Editing a minibinder against a short chain dehydrogenase

The target, a short chain dehydrogenase from Actinomycetota, possibly one domain of it: MNTLGAMNGTLAALDLMRAQGRGHVLNVVSLAGLIAAPGETVYAASKHALLAFSLGTLADLRMAGLRGVHVSCLCPDGIWTPMLHDRLDDPGALASFTGTLLTPERVAARAARLARRPRPVVSVPRWRGAQVRLLDAFPRLALALTPLIRAAGQAGQRRQRRRAGPDPGGRRL

The starting minibinder, 74 residues long: QYKYYKEMYLAQLDYQKTKDIDKFEKFLKKMNKDKDKSPFAFSKGEIKQIKLLLKLVAGGLIVYLNVDLEEFKN

Predicted complex (target, then binder):
């Protein structure tokens, strides 16, 4: 489901939740919604749009007095999936390997906690969210650090190639 | 197209009330068959991950999950 689909889904759900006076929309964003992701520019732009839409919608709900209706954004780092495994040798995927890699189960567990206790934005892990937000405040520094970020991403790809071995998809991180 | 997003919300709400995951999976497969009008197309891996998320978020709040499932594909 793309960003436009997530926006339409949010609007449709809110139509029903306004009538009920309660509900929770949980949008899966990404750390790429908090900072630019080299090699993943269109993806990062779409996730930034979803984040802004989600938070603006939440603010509108609060201004309308609908405090029983929530919108939350989950922003995970890279998720270890067969698709990401297939990109271990792809330079365009390096941004997904510059930080932490998460199991889908860990992301799902955090999503479950967020669904029960609404918060506007939750990063997984939390320290990566803090790191990327701080760097986003200083874009000239972020651009100057591009060689280090590229090197970190390449090192992450090499490390994960070693861990994955010849048996892709099911290997634990 | 907006109609299908409301149907998705109602299907998720029904699961939260009934806990009938097989009925929900049937709904997802129905959406895949209606390719010309439905905005939803799910791989087997995506269906597995949606089911996992719904089982984990079941509770008293009505939750609609808007996920980009590209990174969960098999």
């Amino acid at each position: 489901m793309n960003t436009l689909g997530a926006m339409n889904g949010t609007l449709a759900a809110l139509d029903l939740m306004r009538a009920q006076g309660r509900g929770h929309v949980l949008n899966v964003v990404s750390l790429a919604g908090l900072i630019a992701a080299p090699g993943e520019t269109v993806y990062a732009a779409s996730k930034h749009a979803l984040l802004a839409f989600s938070l603006g919608t939440l603010a509108d709900l609060r201004m309308a007095g609908l405090r029983g209706v929530h919108v939350s954004c989950l922003c995970p780092d890279g998720i270890w999936t067969p698709m990401l495994h297939d990109r271990l040798d792809d330079p365009g995927a390096l941004a997904s390997f510059t930080g932490t890699l998460l199991t889908p189960e860990r992301v799902a567990a955090r999503a479950a906690r967020l669904a029960r206790r609404p918060r506007p934005v939750v990063s997984v892990p939390r320290w990566r969210g803090a790191q990327v937000r701080l760097l986003d405040a200083f874009p000239r520094l972020a651009l100057a650090l591009t060689p280090l970020i590229r090197a970190a991403g390449q090192a992450g790809q090499r490390r994960q190639r070693r861990r994955a071995g010849p048996d892709p998809g099911g290997r634990r991180l | 197209q907006y109609k299908y997003y409301k149907e998705m919300y109602l299907a998720q709400l029904d699961y939260q009330k009934t806990k009938d995951i097989d009925k929900f999976e049937k709904f997802l497969k129905k959406m895949n068959k209606d390719k010309d009008k439905s905005p939803f197309a799910f791989s087997k891996g995506e269906i597995k991950q949606i089911k996992l998320l719904l089982k984990l978020v079941a509770g008293g709040l009505i939750v609609y999950l808007n996920v980009d499932l590209e990174e969960f594909k098999n």

The site spans several target helices, strands running from Gly23 to Val28, and nearby loops. All structures and changes in binding here come from computation, not experiment. Each round edits the parent sequence, the best binder so far. At first this is the starting design, which the model cannot place reliably on the target.

1. Q: What happens on changing isoleucine 62 to proline, in a binder loop? A: The design is far more likely to bind, by the model. It now has a definite position, with Pro62 against target Arg22 and Gly23 and a backbone hydrogen bond to His24. Proline restricts the backbone and may set up the binder strand that follows. The edit is carried forward.

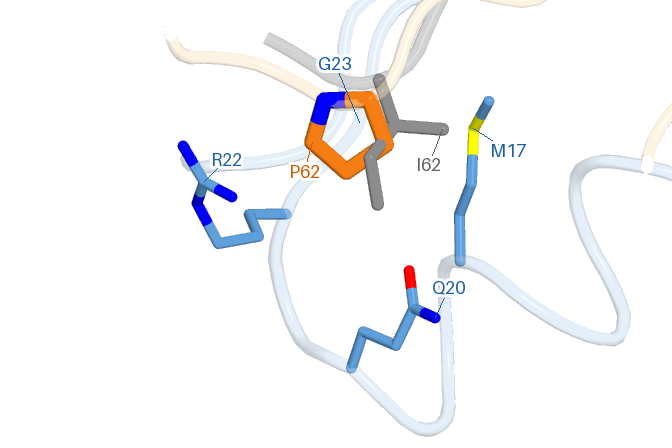
Isoleucine 62 to proline near target Arg22 and Gly23, with the old side chain gray, the new one orange and target residues blue. The close-ups each come from a single predicted structure, whose polar contacts are dashed; the description keeps to bonds found in a majority of the models.

2. Q: In that strand, what about tyrosine 64 to valine? A: This is predicted to be severely damaging. Tyr64 lies against target Gly9 and Ala13 and forms backbone hydrogen bonds with His24 and Leu26; with valine, reliable placement is lost. Valine suits strands but is probably too short to reach the helix. Tyrosine stays.

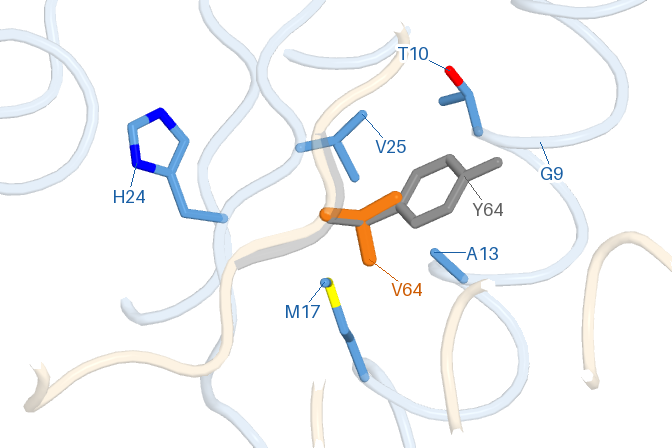
Tyrosine 64 to valine, near target Gly9, Ala13 and His24.

3. Q: How does alanine 58 to tyrosine fare in the loop? A: It gives a poorer predicted binder and is dropped. Either residue only grazes target Arg116. Elsewhere, binder Phe72 gains contact with target Val28, while binder Asp68 loses its salt bridge to target Lys47. The local contacts do not explain the decline.

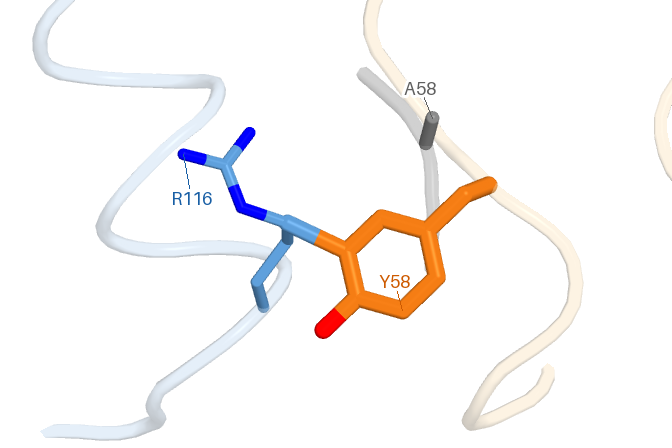
Alanine 58 to tyrosine, beside target Arg116.

4. Q: Turning to the binder's first helix, what of tyrosine 5 to threonine? A: The edit is expected to hurt badly and is rejected. Tyr5 covers target Gly5, Asn8 and Gly9, whereas the variant cannot be placed with confidence. Glycines leave a helix surface exposed, which a broad ring can plausibly cover better than a small side chain.

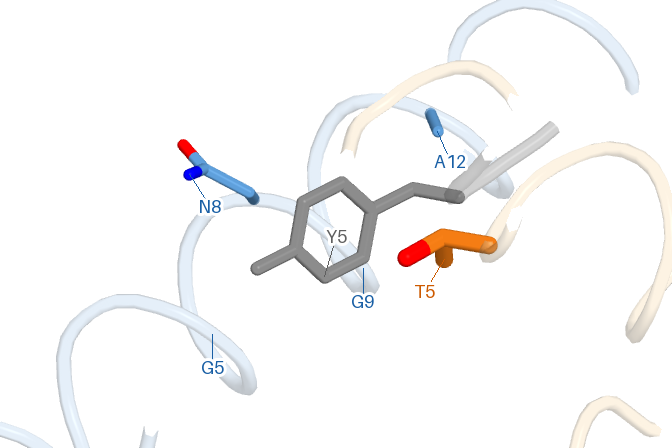
Tyrosine 5 to threonine, near target Gly5, Asn8 and Gly9.

5. Q: What follows from valine 63 to proline, in the strand? A: Binding becomes less likely, by the model, so valine stays. Val63 rests on target Ala115; proline only brushes His24. Despite new contacts elsewhere, binder Pro62 loses target Gly23, and binder Asp68 loses its salt bridge. Proline may distort the strand here.

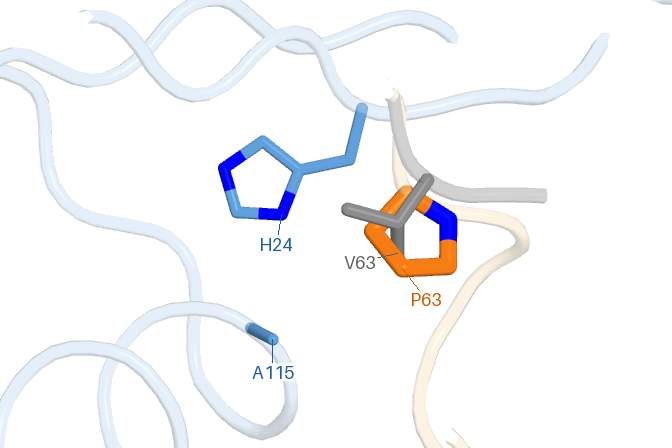
Valine 63 to proline, near target His24 and Ala115.

6. Q: And tyrosine 5 to leucine? A: The result is a much poorer predicted binder, also discarded. As with threonine, the model no longer settles on a complex to replace the one with Tyr5 over target Gly5, Asn8 and Gly9. Hydrophobicity alone seems insufficient, suggesting that the ring's size or flatness matters.

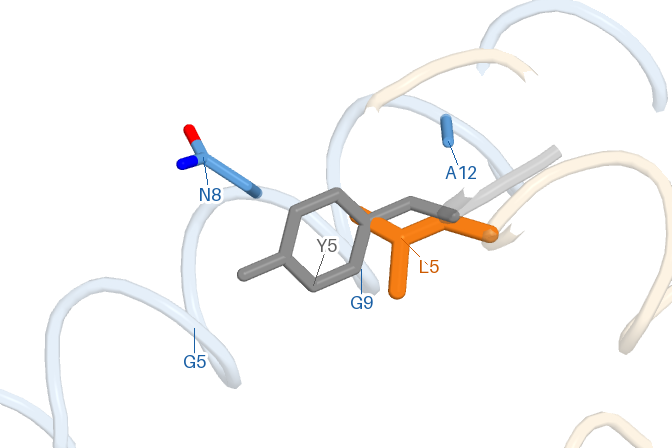
Tyrosine 5 to leucine, near target Gly5, Asn8 and Gly9.

7. Q: One helical turn along, what does tyrosine 9 to leucine do? A: It is expected to hurt and is not kept. Tyr9 spans target Ala13, Leu16 and Met17, but leucine reaches only Ala13. Binder Lys6, Leu10 and Leu61 also lose contacts, though Val57 gains one. The smaller side chain apparently leaves this nonpolar patch underfilled.

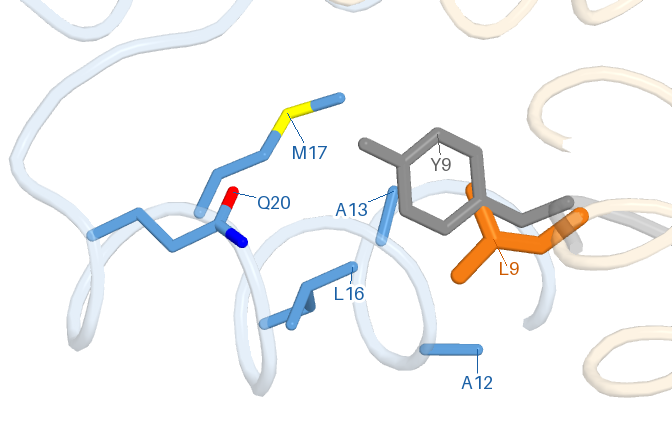
Tyrosine 9 to leucine, near target Ala13, Leu16 and Met17.

8. Q: What about tyrosine 9 to glutamate? A: This is predicted to be highly damaging, and tyrosine remains. The variant has no dependable position on the target. Where leucine retains some nonpolar contact, glutamate would bring a charge against target Ala13, Leu16 and Met17, probably at a steep cost in lost hydration.

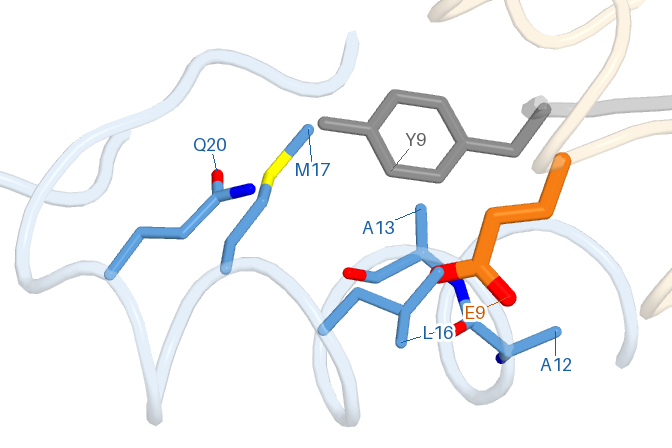
Tyrosine 9 to glutamate, laid onto the earlier design's pose near target Ala13, Leu16 and Met17.

9. Q: Back in the strand, how does leucine 65 to glutamine do? A: The design is much less likely to bind, by the model, and is set aside. Leu65 sits against target Leu26, while the glutamine variant's placement is uncertain. A polar amide is presumably a poor partner for that greasy side chain.

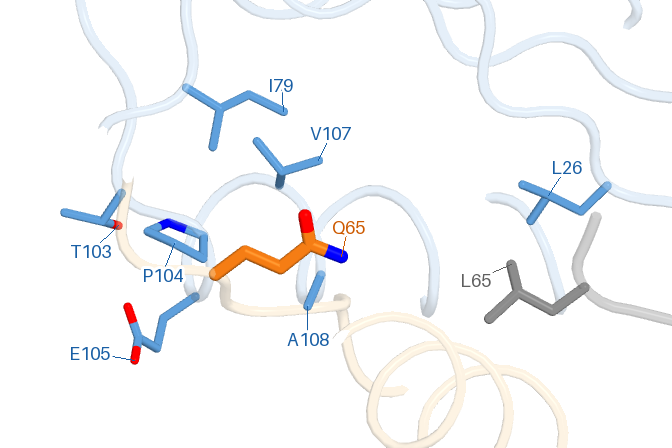
Leucine 65 to glutamine, laid onto the earlier design's pose near target Leu26, Ile79 and Val107.

10. Q: In the binder's final loop, what comes of glutamate 70 to glutamine? A: It is predicted to be tolerated, with no real gain, so the parent sequence stands. Glutamate skims target Tyr43 and Met83, and glutamine skims Asn2 and Met83. With so little contact, the charge seems dispensable.

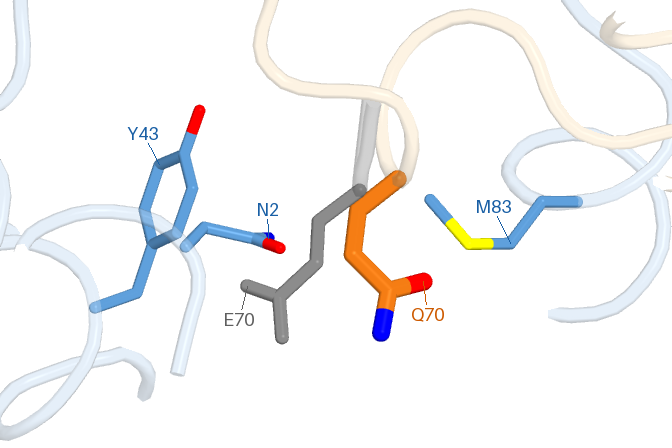
Glutamate 70 to glutamine, near target Asn2, Tyr43 and Met83.

11. Q: Nearby, what is the effect of aspartate 68 to glutamate? A: It is expected to help greatly. Asp68 forms a salt bridge with target Lys47; the longer glutamate instead lies against Asn2, Gly5 and Ala6. Binder Leu69, Phe72 and Asn74 gain contacts with target Val28, Thr81 and Met83, respectively, though binder Pro62 loses Gly23. The benefit may come from reseating the whole loop. Glu68 joins the parent sequence.

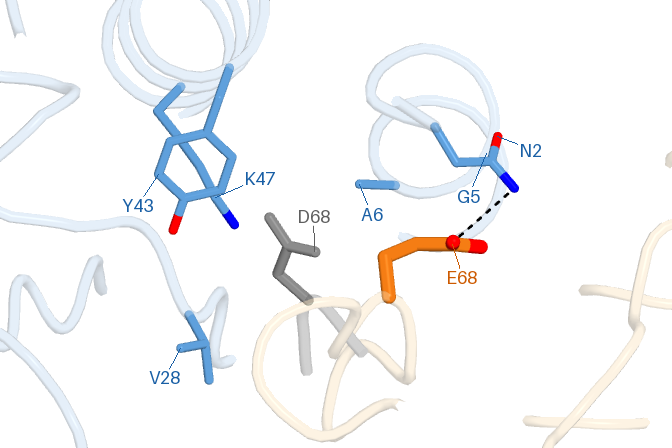
Aspartate 68 to glutamate, near target Asn2, Gly5, Ala6 and Lys47.

12. Q: In the binder's third helix, what about leucine 56 to alanine? A: This makes a better predicted binder and is carried forward. Both residues touch target Ala108, so the contacts offer no clear explanation. Alanine favors helices and might let the two surfaces fit more comfortably.

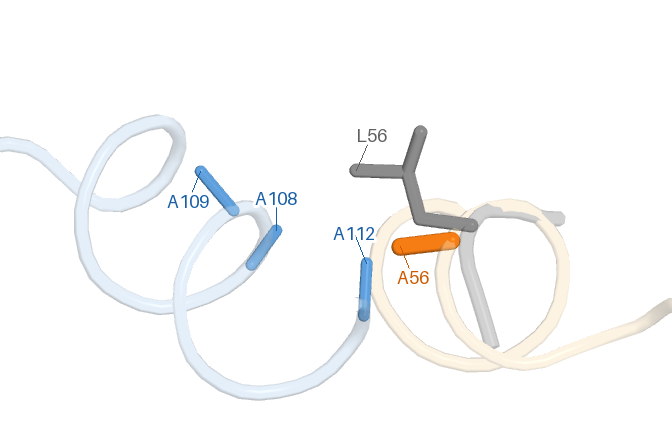
Leucine 56 to alanine, near target Ala108 and Ala112.

13. Q: What happens with glutamate 70 to aspartate? A: Binding is about as likely as before, by the model, and glutamate stays. Both now lie against target Tyr43, and aspartate adds a salt bridge to Lys47. Binder Glu71 meanwhile trades a hydrogen bond to target Thr81 for contact with Ile79. An added salt bridge need not bring a net gain.

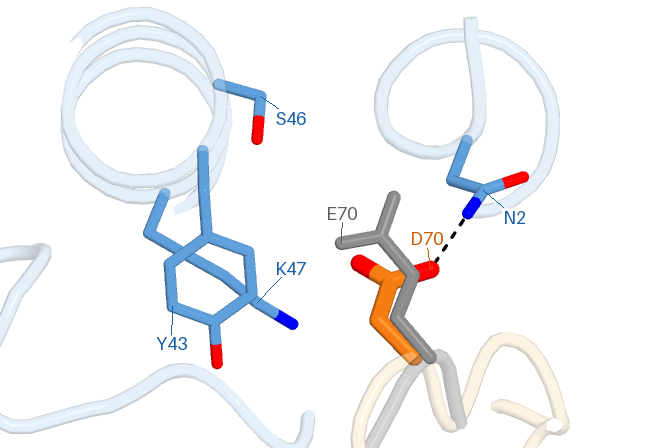
Glutamate 70 to aspartate, near target Tyr43 and Lys47.

14. Q: And glutamate 68 to arginine? A: The edit is predicted to be very damaging and is rejected. Glu68 rests on target Gly5 and Ala6, whereas arginine merely grazes Lys47. Some contacts appear elsewhere, but binder Tyr64 loses target Val25, and binder Glu71 loses its bonds to target Tyr43 and Lys47. A bulky positive group near that lysine may unsettle the loop.

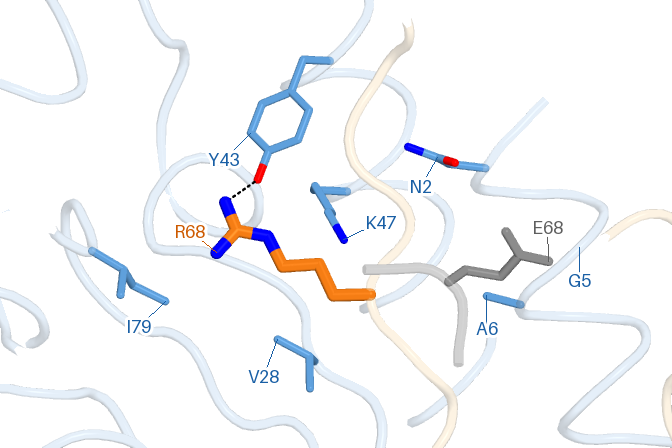
Glutamate 68 to arginine, near target Gly5, Ala6 and Lys47.

15. Q: What does glutamate 71 to glutamine do in the same loop? A: It is expected neither to help nor to hurt, and is not adopted. Glutamine gives up the salt bridge to target Lys47 and a backbone hydrogen bond to Thr81. It keeps the hydrogen bond to Tyr43, adds one to Val29's backbone and touches Ile79, which may compensate.

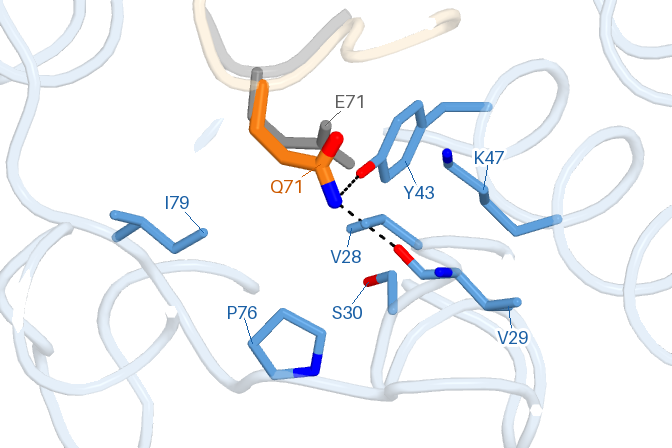
Glutamate 71 to glutamine, near target Val29, Tyr43, Lys47 and Ile79.

16. Q: In the loop before the strand, what of leucine 61 to arginine? A: This gives a comparable predicted binder, and leucine is retained. Leucine contacts target Arg22 and His24; arginine contacts His24, His70 and Pro118 and hydrogen bonds to Ala115's backbone. Its long, partly nonpolar side chain appears to be an even substitute.

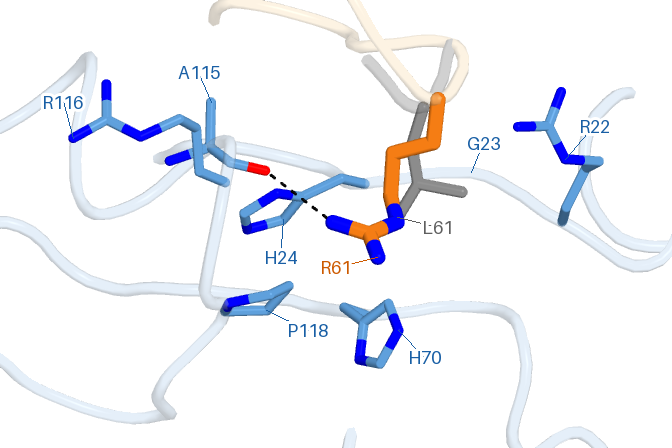
Leucine 61 to arginine, near target Arg22, His24, His70 and Pro118.

17. Q: Just past the strand, how does asparagine 66 to threonine fare? A: It is predicted to be tolerated without benefit, leaving the parent sequence unchanged. Threonine loses asparagine's hydrogen bonds to target Ala6 and Asn27, but still touches Asn27 and keeps the backbone bond to Leu26. The backbone pairing may be what counts here.

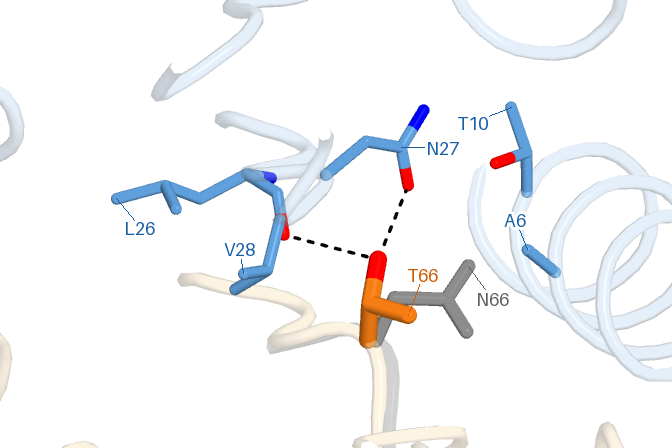
Asparagine 66 to threonine, near target Ala6, Leu26 and Asn27.

18. Q: In the third helix, what follows from glutamine 49 to isoleucine? A: Predicted binding hardly changes, and glutamine stays. Both residues make only glancing contact with target Pro104, although binder Asn66 gains a hydrogen bond to target Thr10. Position 49 is probably too peripheral for added hydrophobicity to matter.

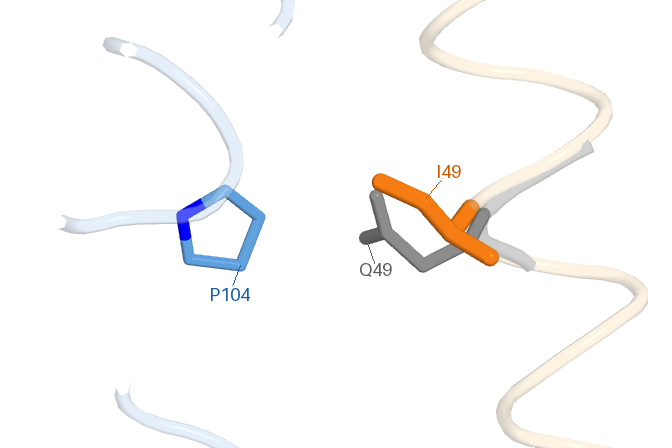
Glutamine 49 to isoleucine, beside target Pro104.

The best design combines isoleucine 62 to proline, aspartate 68 to glutamate and leucine 56 to alanine. It has a confidently modelled interface and is a far better predicted binder than the start.

Its sequence: QYKYYKEMYLAQLDYQKTKDIDKFEKFLKKMNKDKDKSPFAFSKGEIKQIKLLLKAVAGGLPVYLNVELEEFKN

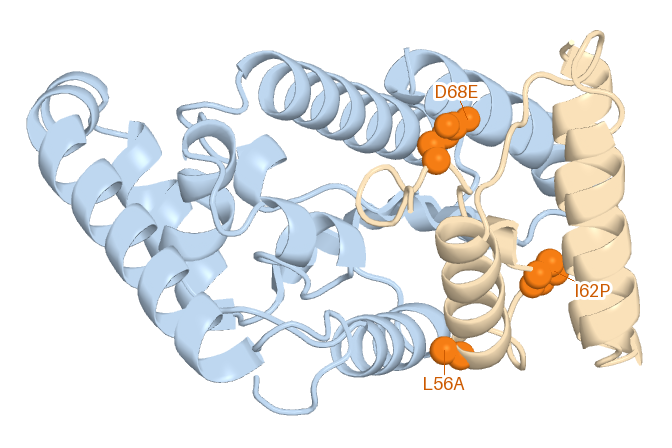
The final complex, with the target pale blue, the binder pale orange and the side chains that differ from the start as orange spheres.

What does this target want from a binder? The predictions favor large aromatic side chains at binder positions 5, 9 and 64, covering the target helix from Gly5 to Met17. They favor a strand paired with target His24 and Leu26, preceded by Pro62 and carrying nonpolar Val63 and Leu65. Alanine is preferred to leucine at binder position 56, facing target Ala108, and glutamate is the best residue tried at 68, against target Gly5 and Ala6. Binder positions 49, 61, 66, 70 and 71 accept the alternatives tested.

The same predictions argue against shrinking the three tyrosines, putting a charge at 9 or a polar group at 65, and introducing tyrosine at 58, proline at 63 or arginine at 68. Overall, they favor well-fitted surfaces and backbone pairing more consistently than any single salt bridge.